Engineer: A phenylalanine next to a histidine, in a helix of the target, is the landmark of this site on phosphopantothenoylcysteine decarboxylase from Endopterygota.

The target sequence is: MKPERNVMIAATGSVATIKLAQLIRELSDERLPFKFHLKVLITEAAKHFFELEQIPENVPIYHNRDEWITWNKRGDPVLHIDLGKWADLLVIAPLSANSLSKMATGICDNIVMCVVRAWDLEKPLLFAPAMNTRMYDHPITREQIDKLTSWGYKEIPCISKTLMCGDTGNGAMAEVPTIVEAVLSAFQPIK

The starting minibinder, 65 residues long, is: MRLFTFRYIPEDMYQDIKAAFDFFLEVKGTDTGATIEYDPKKEILKMEMTQEDLELVLDYYWQSQ

The two are predicted to dock like this:
């Protein structure tokens, strides 16, 4: 039997969240050299952009309501801590400009950011930024990405797409196969 | 062509997506067969179009934000 790994997928507020179902399908492909057990975390802003009907029923989806309900139940385990302990790898796809800023400054006001804030730095954290080109080109974007990579997190770089004006602009989320390859690479020994 | 279903879409968000969809129709033409339907009570948005066309509509929406 091939090795099994726990992969947590977090999606934040970007239209690129429409790709979440495809990412889940490709990470579930039985031809991969690993069997991935998947859990999905979403921010409130991400919930607008994914097709719930396309997510397999056996893949748990967690959002802010789940975290707050758990905290209110008189000494129940803290959900974001339990999720962080469960995961062998966290991949954030998409990582919005807003969530990038929260990560870089240590704000943890939602389930995704709380998992990140308590993340074990010995475990891989991968992130695929996604934002409009004006936000991508702002100097703070590269500064915050570089801060994350300085902590050992792995950037899955943005790609360029054609804008409404006809020009080409960077800031789109990496293609799903690129994200899958980054996850696979994170579990393989250094060659 | 397929049917995309999005949930938790408040009416103001729908209006912005609808504006992006109308712009998409101006650029691509109404013969694309693309449709948009919104249920304000359930906050459910349904769009029938190709995957490529959906991505374009949502890119327009996102650029307008």
């Amino acid at each position: 039997m091939k090795p099994e790994r726990n992969v947590m997928i977090a999606a934040t507020g970007s239209v690129a969240t429409i790709k979440l179902a495809q990412l889940i399908r490709e990470l579930s492909d039985e031809r991969l050299p690993f069997k991935f057990h998947l859990k999905v975390l979403i921010t409130e802003a991400a919930k607008h952009f994914f097709e719930l009907e396309q997510i397999p029923e056996n893949v748990p989806i967690y959002h802010n309501r789940d975290e707050w309900i758990t905290w209110n139940k008189r000494g129940d385990p803290v959900l974001h801590i339990d999720l962080g302990k469960w995961a062998d790898l966290l991949v954030i796809a998409p990582l919005s400009a807003n969530s990038l800023s929260k990560m870089a400054t240590g704000i943890c006001d939602n389930i995704v950011m709380c998992v990140v804030r308590a993340w074990d730095l010995e475990k891989p954290l991968l992130f695929a930024p996604a934002m409009n080109t004006r936000m991508y080109d702002h100097p703070i974007t590269r500064e915050q990405i570089d801060k994350l990579t300085s902590w050992g997190y792995k950037e899955i770089p943005c790609i360029s797409k054609t804008l409404m004006c006809g020009d080409t602009g960077n800031g789109a989320m990496a293609e799903v196969p690129t994200i899958v390859e980054a996850v696979l690479s994170a579990f393989q020994p250094i060659k | 062509m397929r049917l995309f279903t999005f949930r938790y879409i408040p009416e103001d968000m729908y209006q912005d997506i609808k504006a992006a969809f109308d712009f998409f129709l101006e650029v691509k033409g109404t013969d694309t067969g693309a449709t948009i339907e919104y249920d304000p009570k359930k906050e459910i948005l349904k769009m029938e179009m190709t995957q490529e066309d959906l991505e374009l509509v949502l890119d327009y929406y996102w650029q307008s934000q």

Analyst: All structures and binding outcomes here come from a predictive model, and none is measured. Each trial is compared with the parent sequence, the best design up to that point.

Engineer: What does p.Arg7Tyr do? Arg7, on the binder's first strand, forms a salt bridge with target Glu53.

Analyst: Predicted affinity is about the same, so the parent sequence stays. Tyrosine lies against Glu53 and hydrogen-bonds to it, which may make up for the lost charge pair.

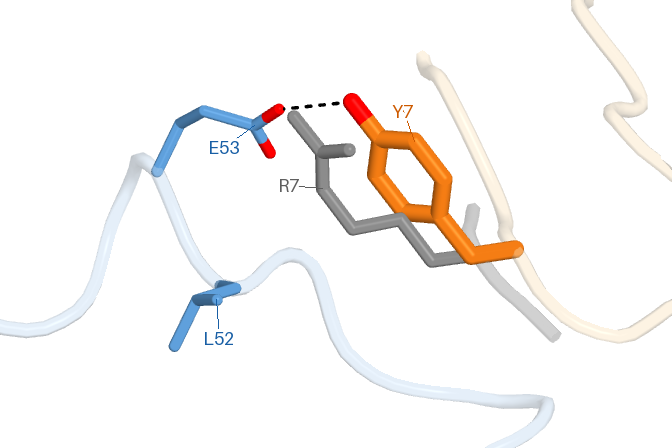
Close-up of p.Arg7Tyr, with the old side chain gray, the new one orange, and target Leu52 and Glu53 blue. Only one of the repeated predictions is pictured each time, with dashes for its possible hydrogen bonds; the text counts only contacts that most of the models share.

Engineer: And p.Leu58Lys, in the binder's second helix, where leucine rests against target Val15 and Ile18?

Analyst: That variant is predicted to bind far more weakly, and Leu58 stays. Its placement is too uncertain to describe contacts. Burying a charge against these hydrophobic residues is probably costly.

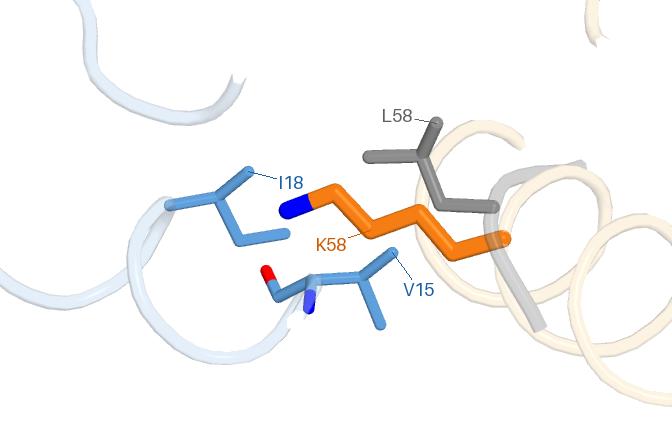
The p.Leu58Lys variant laid onto the parent sequence's pose, with target Val15 and Ile18.

Engineer: On the first strand, p.Arg2Gln replaces a salt bridge partner of target Glu51. What follows?

Analyst: Predicted affinity hardly moves, and Arg2 remains. Glutamine only grazes target Gln54, while binder Leu58 picks up target Phe49. The salt bridge appears dispensable.

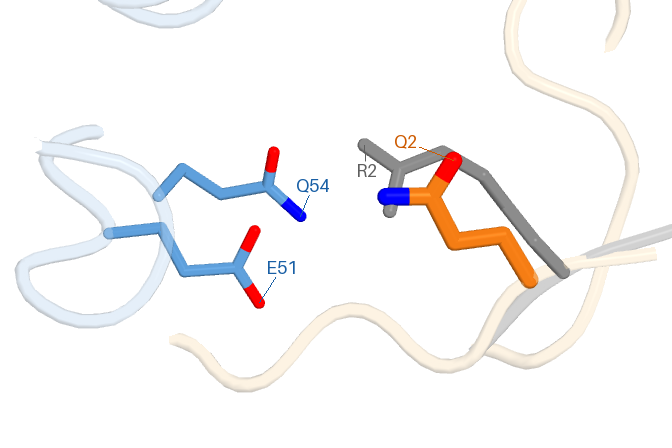
The p.Arg2Gln site beside target Glu51 and Gln54.

Engineer: What about p.Tyr8Phe? This binder loop residue leans on target Lys47 and makes a backbone hydrogen bond to target His48.

Analyst: It is expected to make little difference and is not kept. Phenylalanine preserves those interactions, suggesting that the hydroxyl adds little.

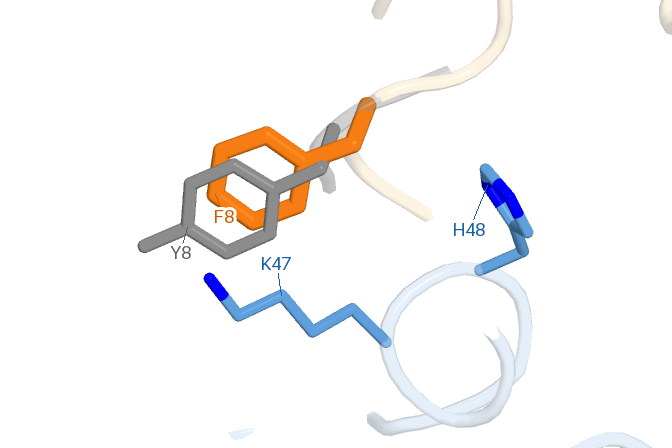
Target Lys47 and His48 around p.Tyr8Phe.

Engineer: In the second helix, p.Asp59Glu lengthens an acid that just brushes target Val15 and Lys161. How does it fare?

Analyst: Predicted affinity stays about level, so Asp59 remains. Glutamate finds no lasting contact with the target, and its extra reach seems to go unused.

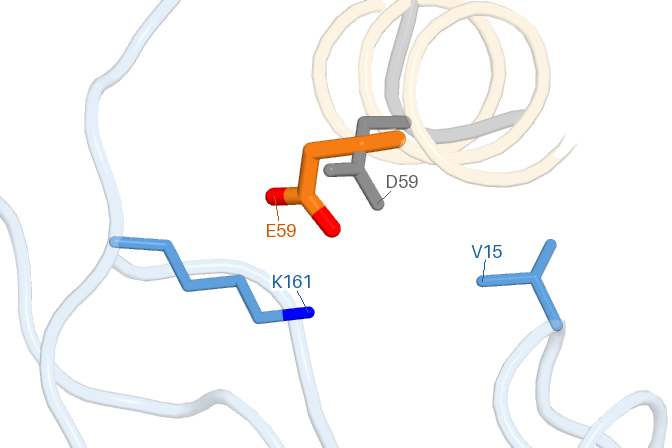
A view of p.Asp59Glu with target Val15 and Lys161.

Engineer: In the same helix, p.Tyr61Phe alters a ring lying against target Val15 and Phe49. What is the prediction?

Analyst: The variant is predicted to bind about as tightly, and Tyr61 stays. Phenylalanine keeps the same partners, and binder Leu58 also meets Phe49. The ring probably matters more than its hydroxyl.

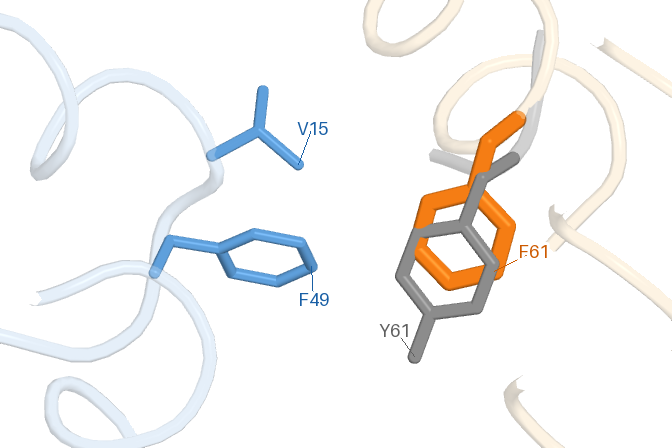
The p.Tyr61Phe site with target Val15 and Phe49.

Engineer: How about p.Met13Leu, in the first helix, where methionine touches target His48?

Analyst: Predicted affinity is essentially unchanged, leaving Met13 in place. Leucine also sits against His48, so either nonpolar side chain seems adequate.

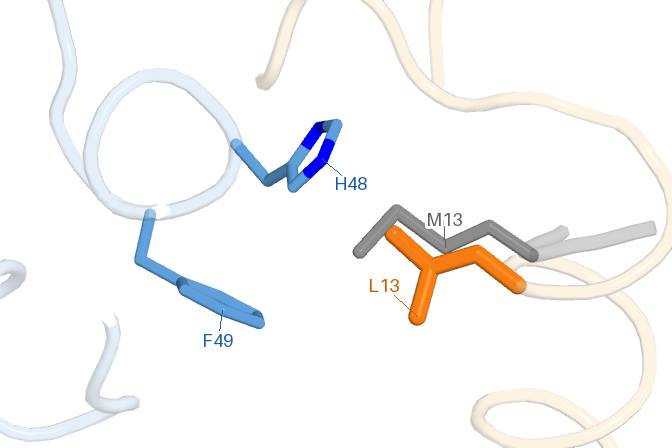
Close-up of p.Met13Leu near target His48 and Phe49.

Engineer: Back in the loop, what does p.Tyr8Arg do? Tyrosine there has its contact with target Lys47 and its backbone bond to His48.

Analyst: It is expected neither to help nor to hurt, and Tyr8 stays. Arginine retains those interactions and adds a salt bridge to target Glu44, but brings its positive charge near Lys47. Attraction and repulsion may cancel.

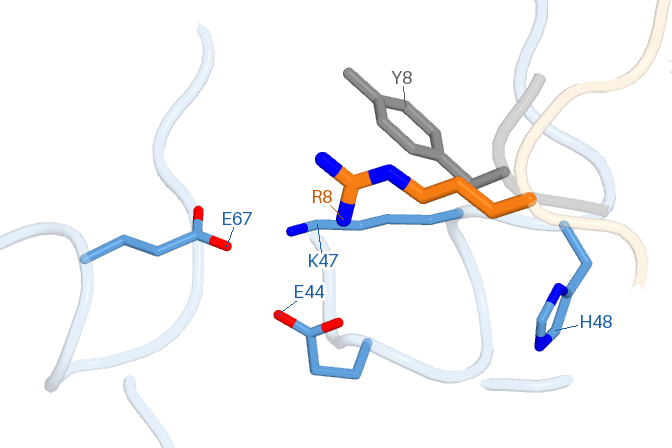
Target Glu44, Lys47, His48 and Glu67 around p.Tyr8Arg.

Engineer: On the first strand, p.Phe4His swaps a ring that rests on target Glu51. What happens?

Analyst: Predicted affinity rises, and His4 enters the parent sequence. Histidine still rests on Glu51 but also hydrogen-bonds to it and to target Gln54, while binder Glu55 gains contact with target Ile18. A ring with polar nitrogens likely suits this polar patch better than a hydrocarbon ring does.

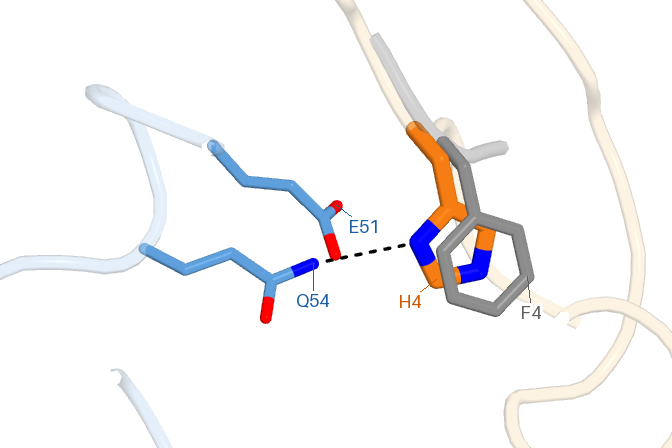
A view of p.Phe4His with target Glu51 and Gln54.

Engineer: And p.Arg7Lys, at the binder's salt bridge to target Glu53?

Analyst: This is expected to hurt, so Arg7 stays. Lysine only skims target Lys47, His48 and Glu53, and binder Gln63 loses a hydrogen bond to the backbone of target Thr162. Since neutral tyrosine is tolerated here, engaging Glu53 seems to matter more than carrying a positive charge.

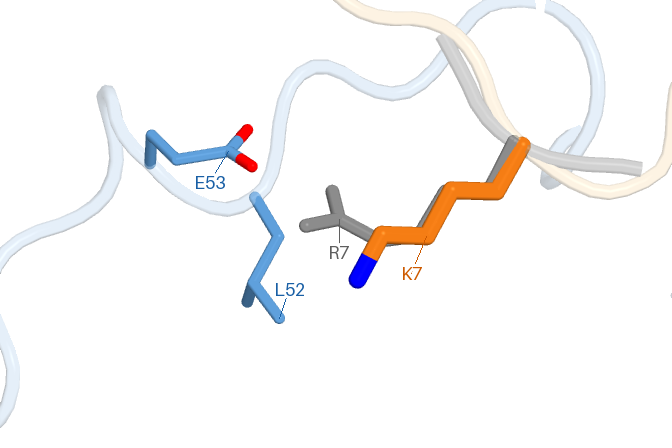
The p.Arg7Lys site beside target Leu52 and Glu53.

Engineer: In the second helix, p.Trp62Glu replaces a ring that touches target Val15 and Asn132. How does that fare?

Analyst: The variant is predicted to bind more tightly and becomes the parent sequence. Glutamate stays against Val15 and hydrogen-bonds to its backbone and to target Ser14, while binder Leu58 gains target Phe49. Val15 lies where a loop gives way to a helix, a setting where exposed backbone amides often welcome a carboxylate, which may explain the gain.

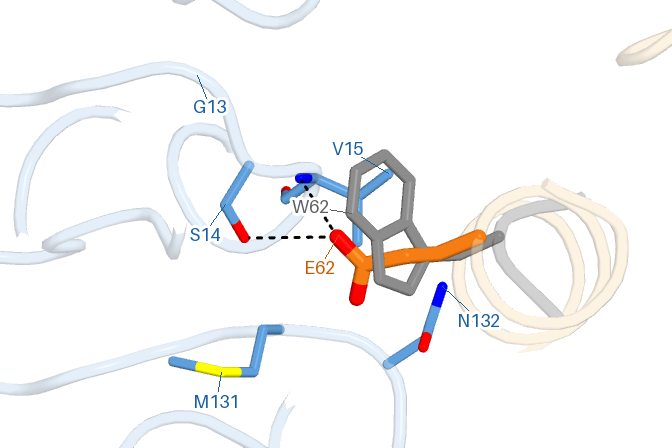
Close-up of p.Trp62Glu with target Gly13, Ser14, Val15, Met131 and Asn132.

Engineer: What about p.Leu54Tyr, in that helix, where leucine sits against target Ile18?

Analyst: Predicted affinity falls sharply, and Leu54 is retained. Tyrosine keeps the Ile18 contact and hydrogen-bonds to target Glu51, but binder His4 loses its bond and packing with Glu51. New backbone hydrogen bonds link binder Thr5 to Glu51 and binder Gln63 to target Arg134. The larger ring may compete with His4 and shift the interface at a cost those bonds cannot repay.

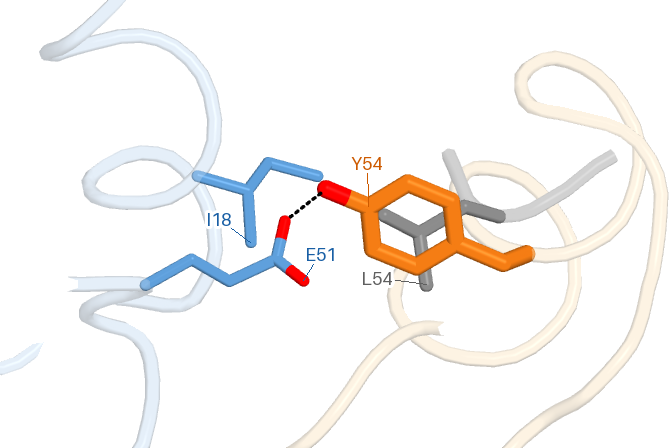
Target Ile18 and Glu51 around p.Leu54Tyr.

Engineer: Nearby, p.Leu56Ala shortens a side chain with no consistent target contact. What follows?

Analyst: It is expected to help, and Ala56 joins the parent sequence. Alanine itself only grazes target Met164. Elsewhere, binder Phe23 gains target Cys165, binder Phe24 gains Met164, and the bond from binder His4 to target Gln54 reappears, although binder Gln63 loses its bond to the Met164 backbone. The benefit may be indirect, with the first helix settling against this target loop.

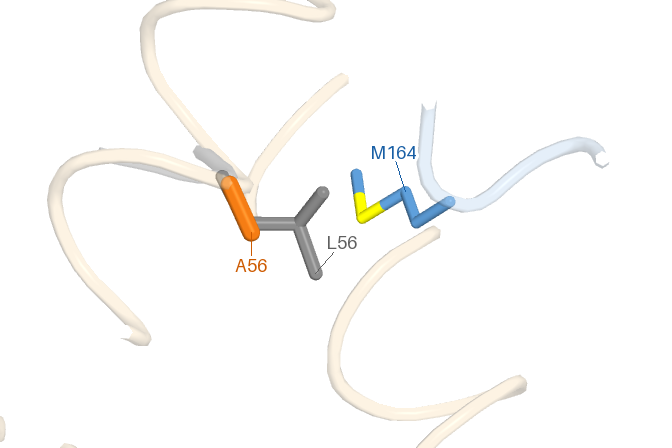
The p.Leu56Ala site with target Met164.

Engineer: What does p.Ala56Lys do to that glancing contact with target Met164?

Analyst: Predicted affinity holds roughly steady, so Ala56 stays. Lysine also just brushes Met164. Small size alone therefore cannot explain alanine's result; removing leucine's branched, hydrophobic side chain may be what counts, but the contacts leave this open.

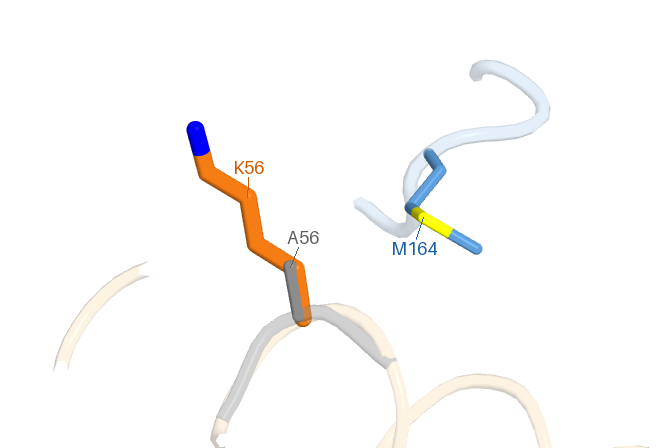
A view of p.Ala56Lys beside target Met164.

Engineer: And p.Phe24Tyr, in the first helix, where the ring lies on target Met164?

Analyst: Little change in binding is expected, and Phe24 remains. Tyrosine keeps the Met164 contact, so there seems to be room for a hydroxyl. Binder His4 loses its bond to target Gln54 without evident cost.

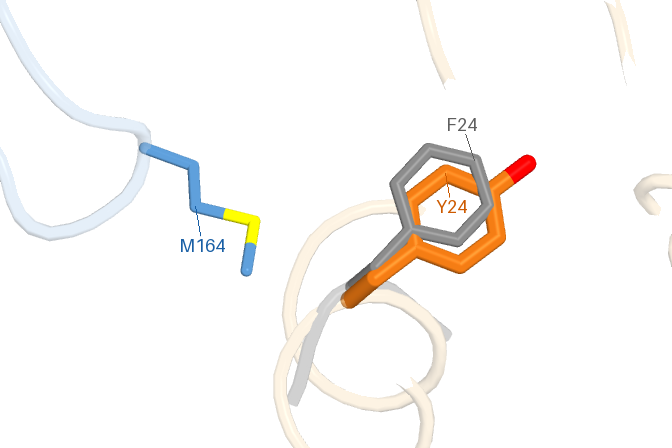
Close-up of p.Phe24Tyr with target Met164.

Engineer: In the second helix, p.Glu62Leu replaces the acid that touches target Ser14 and Val15, bonding to the serine and the valine's backbone. What is the prediction?

Analyst: The variant is predicted to bind more weakly, so Glu62 stays. Leucine touches target Val15 and Asn132, as tryptophan does, but its side chain cannot hydrogen-bond. Binder His4 also loses its bond to target Gln54, and binder Gln63 its packing against target Thr133. The trials at this position suggest that packing alone is a poor substitute for glutamate's hydrogen bonds.

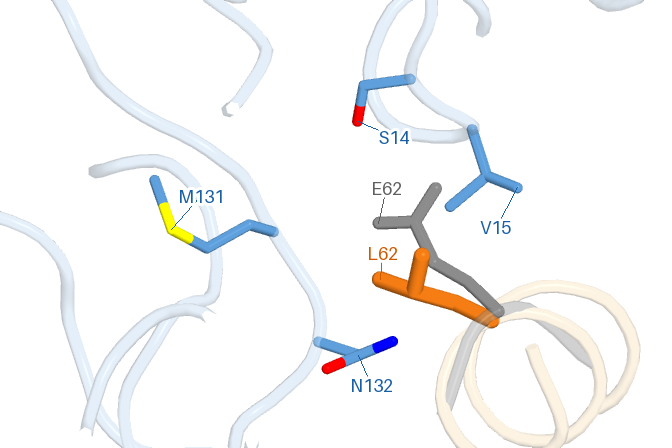
Target Ser14, Val15, Met131 and Asn132 around p.Glu62Leu.

Engineer: How about p.Phe23Tyr, where the first helix meets target Met164 and Cys165?

Analyst: Predicted affinity is much the same, and Phe23 is kept. Tyrosine covers the same residues, probably because the shared ring supplies the contact. The bond from binder His4 to target Gln54 again disappears.

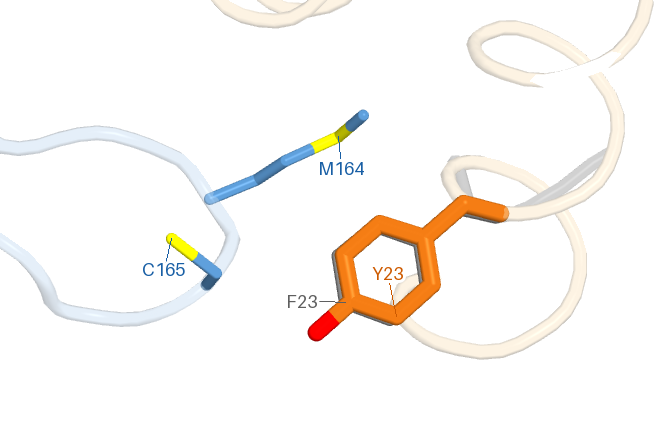
The p.Phe23Tyr site beside target Met164 and Cys165.

Engineer: Which design is best overall?

Analyst: The one carrying p.Phe4His + p.Leu56Ala + p.Trp62Glu. It is predicted to bind far more tightly than the start, and its interface is modelled with confidence.

Its sequence is: MRLHTFRYIPEDMYQDIKAAFDFFLEVKGTDTGATIEYDPKKEILKMEMTQEDLEAVLDYYEQSQ

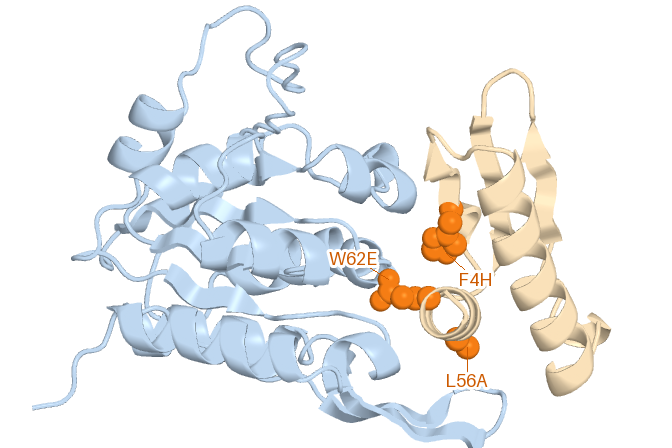
The whole final complex, with the target pale blue, the binder pale orange, and side chains that differ from the start as orange spheres.

Engineer: So what does this target want from a binder?

Analyst: The predictions favor hydrophobic cover for target Val15, Ile18 and Phe49, supplied by binder Phe6, Leu54, Leu58 and Tyr61. They also favor aromatic rings at binder positions 23, 24 and 60 around target Met164. Phenylalanine and tyrosine serve about equally at 23, 24 and 61. Binder Tyr8, Ile9 and Met13 gather around target His48, with some freedom of side chain at 8 and 13.

Around that packing, the predictions favor well-placed polar groups: histidine at binder position 4 for target Glu51, arginine or tyrosine at 7 for target Glu53, and glutamate at 62 for target Ser14 and the Val15 backbone. In the final model, binder Glu55 and Asp59 pair with target Lys19 and Lys161, respectively, and binder Gln63 hydrogen-bonds to target Thr133. At binder position 56, alanine or lysine is preferred to leucine.

Above all, the predictions argue against lysine at binder position 58 and a bulky tyrosine at 54. They also disfavor lysine at 7 and hydrophobic side chains such as leucine or tryptophan at 62.